# Fitting a nanobody to an Actinoplanes anti-sigma factor antagonist

The site on this anti-sigma factor antagonist from Actinoplanes posed a problem of mixed chemistry. A flexible N-terminal tail led into a strand whose backbone offered hydrogen bonds, and beside it lay a helix with hydrophobic and charged side chains close together. A binder had to cover the greasy surfaces while accommodating their polar neighbours.

Target sequence: MTTAPQWSAHVTEEGDTNTVALTGELDLLVADELTQLLITRLDRPGTVRVIADLTAVTFLDSAALGSLIVAYRHAQETGERFTLANPTRPVRRILDISGVYDILTDAA

Starting nanobody: QVQLVESGGGPVEAGGSLRLSCAASGRTSVILQMAWFRQAPGKEREFLSVLYLSSGRTSIADSVKGRFTMSRDPAKITVYLQMNGLKPEDTAVYYCAATDWVRSYNGYTTEDFDDWGQGTQVTVSS

Residues are numbered sequentially along each chain, without an antibody numbering scheme. All structures and outcomes here were predicted by computation, and none was checked in the laboratory. Each round made one substitution in the incumbent, the best design up to that point, and was judged against it.

## The helix face and the N-terminal tail

Round 1 made Y52→L in the binder's CDR2 loop, and predicted binding was weaker. Tyrosine had packed against E33 on the target helix, and leucine did too. Nearby, binder S54 gained a hydrogen bond to E33, while binder S55 lost its packing on target Q36. A purely aliphatic side chain may have been a poorer neighbour for the carboxylate than a ring with a hydroxyl.

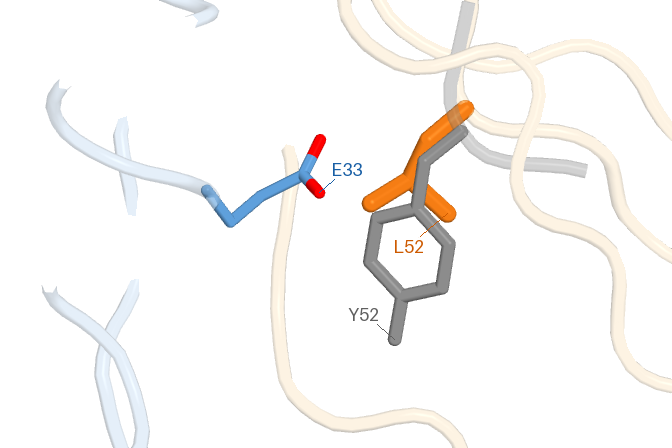
Y52→L beside target E33, with the old side chain in gray, the new one in orange and the target's residues in blue. Dashes in these pictures mark polar contacts in a single prediction; the description keeps to bonds found in a majority of the models.

In round 2, T109→N in CDR3 left predicted binding essentially unchanged. Threonine had made no persistent contact, whereas asparagine hydrogen-bonded to T2 in the target's tail. A bond to an exposed chain end competes with water, which may explain why it added so little. The incumbent kept threonine.

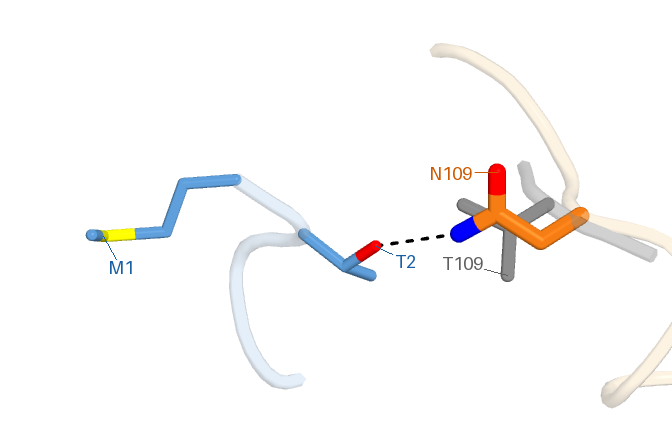
T109→N with target M1 and T2.

Round 3 tried S104→V, also in CDR3, and predicted binding weakened. Serine had packed on target W7, and its backbone had hydrogen-bonded with that of target Q6 and W7. Valine preserved the packing but lost the backbone pairing. Its branching close to the main chain may have disturbed the local shape of the loop.

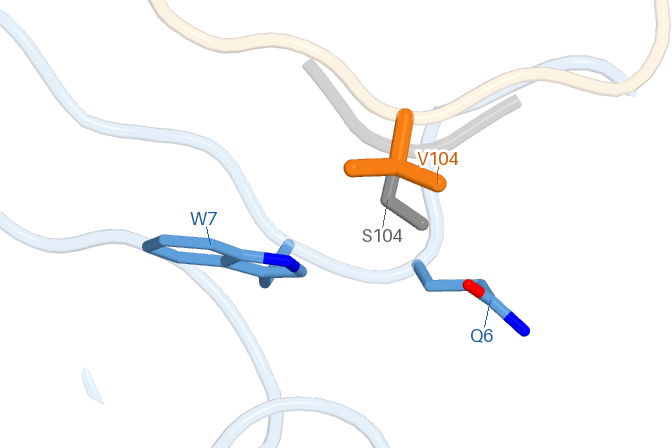
S104→V with target Q6 and W7.

## CDR3 along the target strand

Round 4 introduced V102→F in CDR3, and predicted binding was stronger. Valine had packed on target W7 and paired its backbone with target A9. Phenylalanine retained both interactions and also reached E33 and L37 on the helix. The larger ring apparently filled space between strand and helix that valine had left open. Although binder L32 lost its packing on target L37, and binder S54 on target Q36, this design became the incumbent.

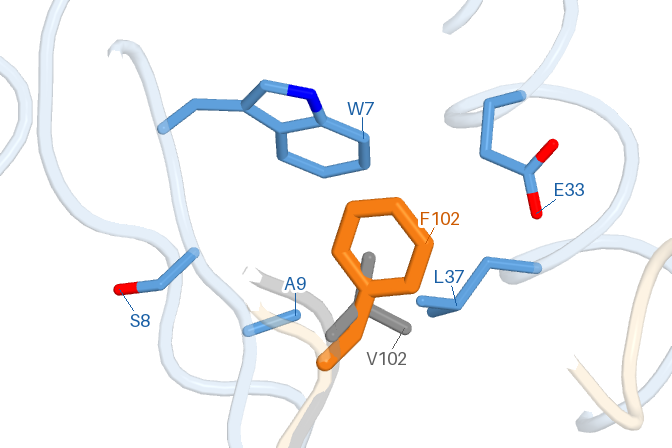
V102→F among target W7, S8, A9, E33 and L37.

The neighbouring substitution R103→Y, in round 5, gave weaker predicted binding. Arginine had packed on target P5, and tyrosine covered both P5 and S8. Binder S104 picked up contacts with target Q6 and W7, but binder W101 lost its packing on S8. The ring may have taken over surface already in use, though the contacts did not clearly account for the decline.

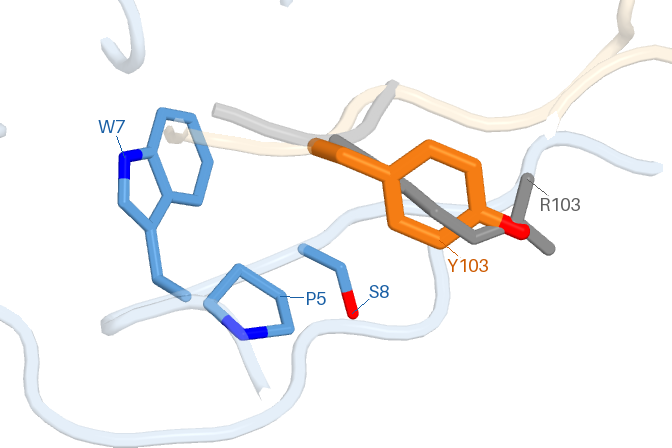
R103→Y with target P5, W7 and S8.

With D100→S in round 6, predicted binding stayed about the same. In the incumbent, this CDR3 aspartate packed on target H10, hydrogen-bonded to it, and paired its backbone with target V11. Serine gave up the packing but kept the hydrogen bonding, and binder S54 gained a bond to target E33. A neutral hydroxyl thus seemed able to stand in for the carboxylate. With no clear gain, aspartate stayed.

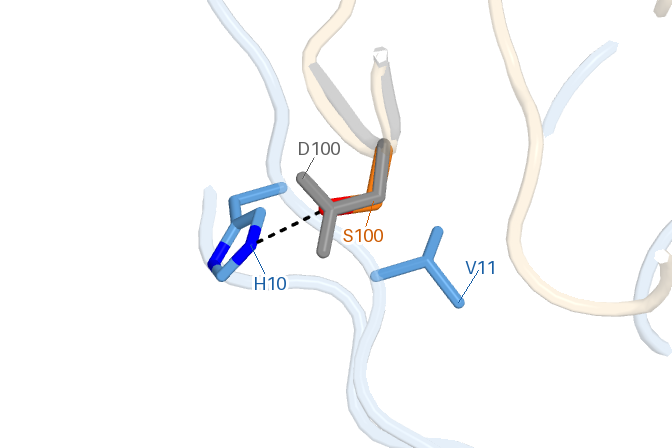
D100→S with target H10 and V11.

## The loops over helix and strand

Round 7 placed S54→L in CDR2, and predicted binding was far weaker. Serine had packed on target L37 and made a backbone hydrogen bond to target T40. With leucine, the complex could not be modelled reliably, so there were no new contacts to interpret. Plausibly, a branched hydrocarbon fitted badly among the polar E33, Q36 and T40 that surround L37.

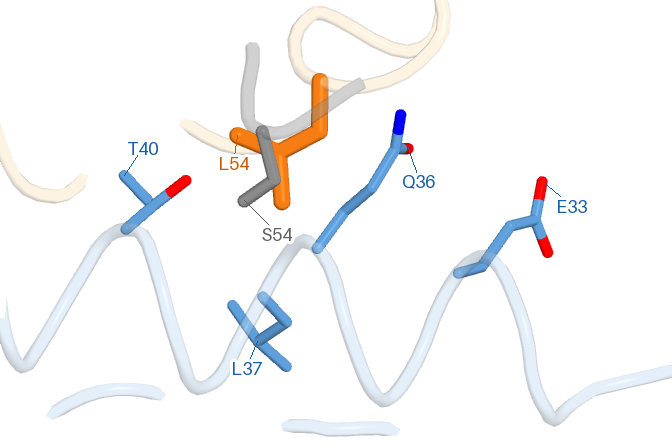
S54→L with target E33, Q36, L37 and T40.

Round 8 tested S54→N, which also weakened predicted binding, though less severely. Asparagine packed on target L37 and T40, and binder L32 regained its contact with L37. However, the backbone bond to T40 disappeared, and the amide found no steady hydrogen-bond partner. Covering a polar group without satisfying it may have cost more than the packing returned.

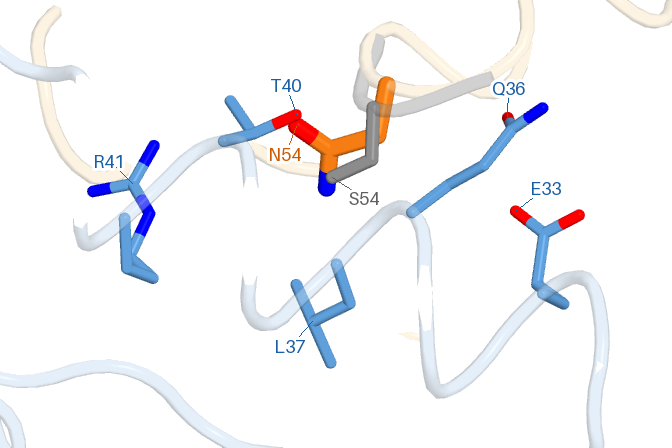
S54→N with target E33, Q36, L37, T40 and R41.

In round 9, F102→G made predicted binding much weaker. Glycine removed the CDR3 ring that had spanned target W7, E33 and L37, and no trustworthy bound arrangement emerged. It probably both emptied that space and loosened the backbone that had paired with target A9. The order at this position, phenylalanine above valine above glycine, suggested a need for hydrophobic bulk.

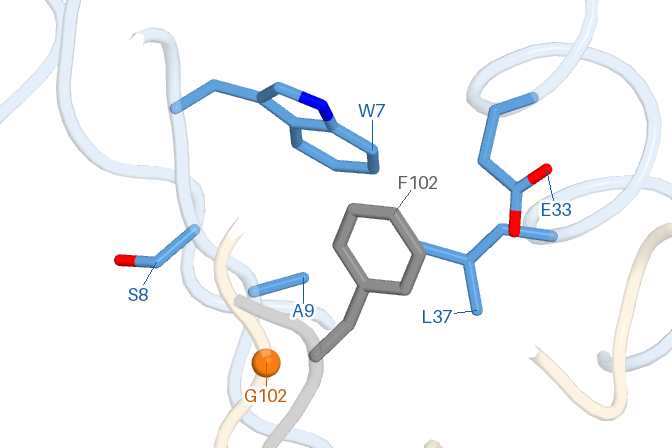
F102→G with target W7, S8, A9, E33 and L37.

Round 10 made S104→Q in CDR3, and predicted binding became stronger. In the incumbent carrying F102, serine only grazed target P5, Q6 and W7, and glutamine merely brushed P5. These contacts did not explain the gain. Glutamine is polar and, unlike valine, unbranched near the backbone, so it may have suited the loop itself. The new incumbent carried F102 and Q104.

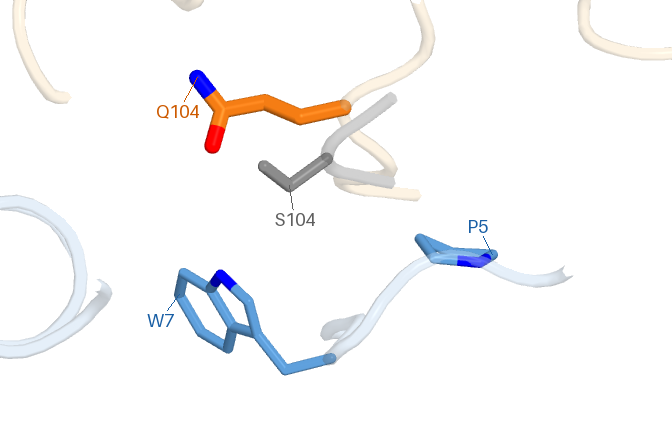
S104→Q with target P5 and W7.

## CDR2 around target E33

In round 11, S54→H gave stronger predicted binding. Where serine had packed on target L37 and bonded through its backbone to T40, histidine packed across E33, Q36, L37 and T40 and hydrogen-bonded to E33. The backbone bond was lost, as was the bond from binder S55 to E33.

Size alone could not account for this result, since leucine and asparagine were also larger than serine. Nor could a bond to E33 alone, since serine had formed one in rounds 1 and 6 without an overall gain. The likely advantage was that imidazole combined a flat packing surface with a hydrogen-bond donor. H54 joined F102 and Q104 in the incumbent.

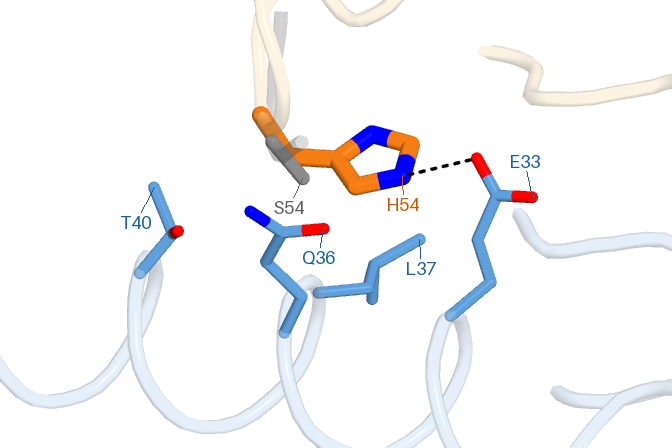
S54→H with target E33, Q36, L37 and T40.

Round 12 made R57→Y in CDR2, and predicted binding was far weaker. Arginine had formed a salt bridge with target E33, which the neutral tyrosine hardly reached. Binder H54 also lost its packing on E33, and binder F102 on target L37. New packing by binder Y52 on E33 and binder L32 on L37 did not compensate. The charge pair probably helped to seat the neighbouring side chains on the helix.

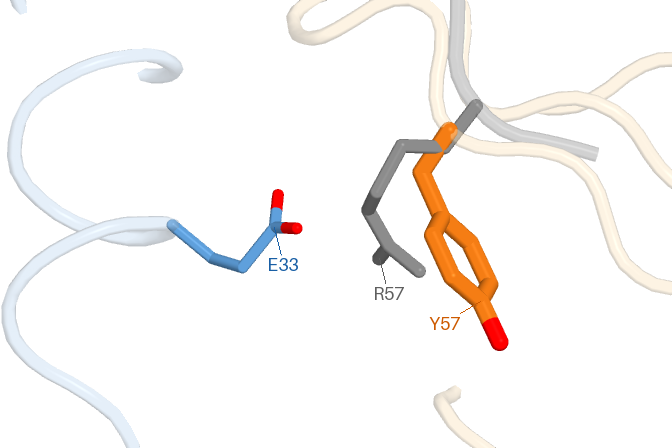
R57→Y beside target E33.

## CDR3 and CDR1 from the tail to the strand's end

Round 13 tried R103→K in CDR3, and predicted binding was weaker. Arginine now lay only lightly against target P5 and S8, whereas lysine packed on P5, and binder V30 gained packing on target E13. As with tyrosine, added contact accompanied a poorer result, and the contacts offered no explanation. Positive charge was evidently not sufficient, so the shape or hydrogen bonding of the guanidinium group may have mattered.

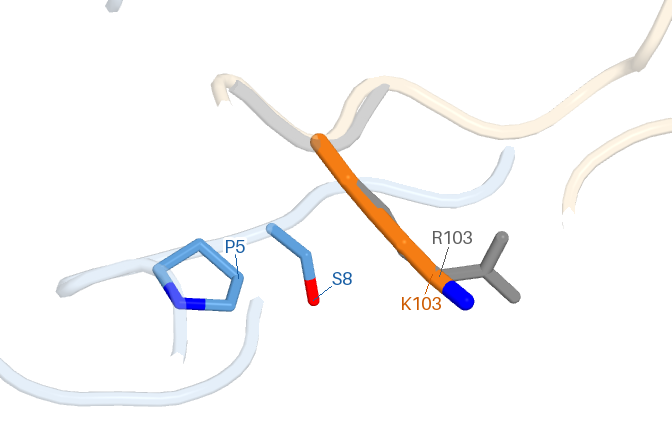
R103→K with target P5 and S8.

In round 14, D100→T in CDR3 made no appreciable difference to predicted binding. Like serine, threonine kept the hydrogen bond to target H10 and the backbone pairing with target V11, while losing aspartate's packing on H10. Binder W101 also lost its packing on target S8. Together, the variants implied that a small hydrogen-bonding side chain sufficed here, charged or not. Aspartate was retained.

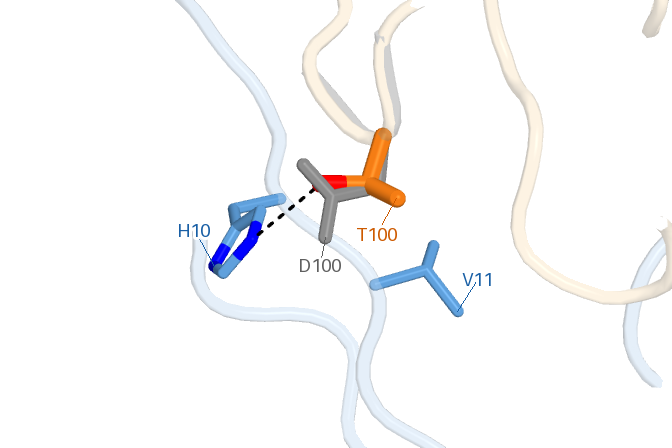
D100→T with target H10 and V11.

After W101→L in round 15, predicted binding was much weaker. The CDR3 tryptophan had lain across target S8 and H10, but leucine only skimmed S8, A9 and H10. Binder D100 lost its backbone bond with target V11, and binder F102 its packing on target L37, although binder R103 now packed on target P5. The broad indole probably held this stretch of CDR3 against the strand in a way that a smaller hydrophobe could not.

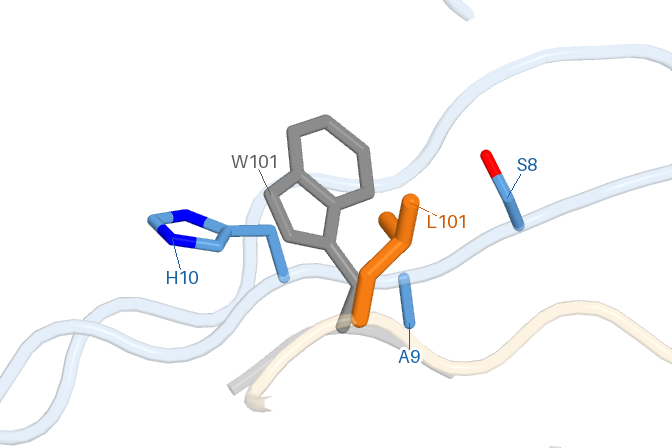
W101→L with target S8, A9 and H10.

Round 16 made R27→K in CDR1, and predicted binding held level. Both side chains made only glancing contact with target E13. Exchanging one long, positive residue for another at the rim apparently altered little, and the incumbent kept arginine.

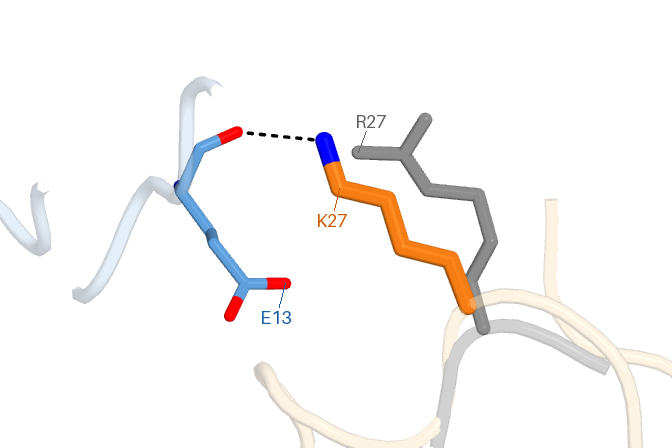
R27→K beside target E13.

## The assembled interface

The best design overall was the incumbent from round 11, carrying S54→H, V102→F and S104→Q. Its predicted binding was far stronger than that of the starting nanobody, and its interface was modelled with confidence.

Final nanobody: QVQLVESGGGPVEAGGSLRLSCAASGRTSVILQMAWFRQAPGKEREFLSVLYLHSGRTSIADSVKGRFTMSRDPAKITVYLQMNGLKPEDTAVYYCAATDWFRQYNGYTTEDFDDWGQGTQVTVSS

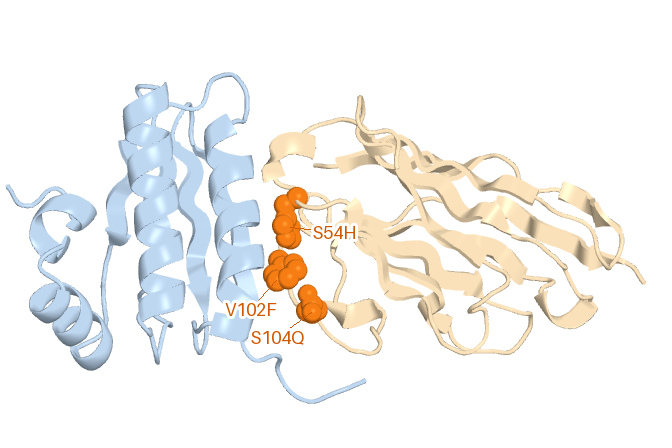
The whole final complex, with the target in pale blue, the binder in pale orange and the side chains that differ from the start as orange spheres.

## What this target wants from a binder

Along the target strand, the predictions favored CDR3 backbone pairing with A9 and V11, supported by large aromatic side chains. Binder W101 covered target S8 and H10, while binder F102 bridged target W7 and the helix. Binder position 100 accepted aspartate, serine or threonine as a partner for H10.

On the helix, they favored answering target E33 with a salt bridge from binder R57 and a hydrogen bond from binder H54, whose ring also covered the surrounding surface. Tyrosine was preferred to leucine at binder position 52. Arginine at 103 and glutamine at 104 were favored for reasons the contacts left unclear. Binder S29, V30, L32 and Y105 also contacted the target but were never varied.

The changes to avoid, by these predictions, were shrinking the aromatics at binder positions 101 and 102, losing the salt bridge from 57, and placing leucine or asparagine at 54 or valine at 104. The substitutions tried at the rim, at 27 and 109, offered little. The predictions favored side chains that matched both the shape and the polarity of the surface where strand met helix.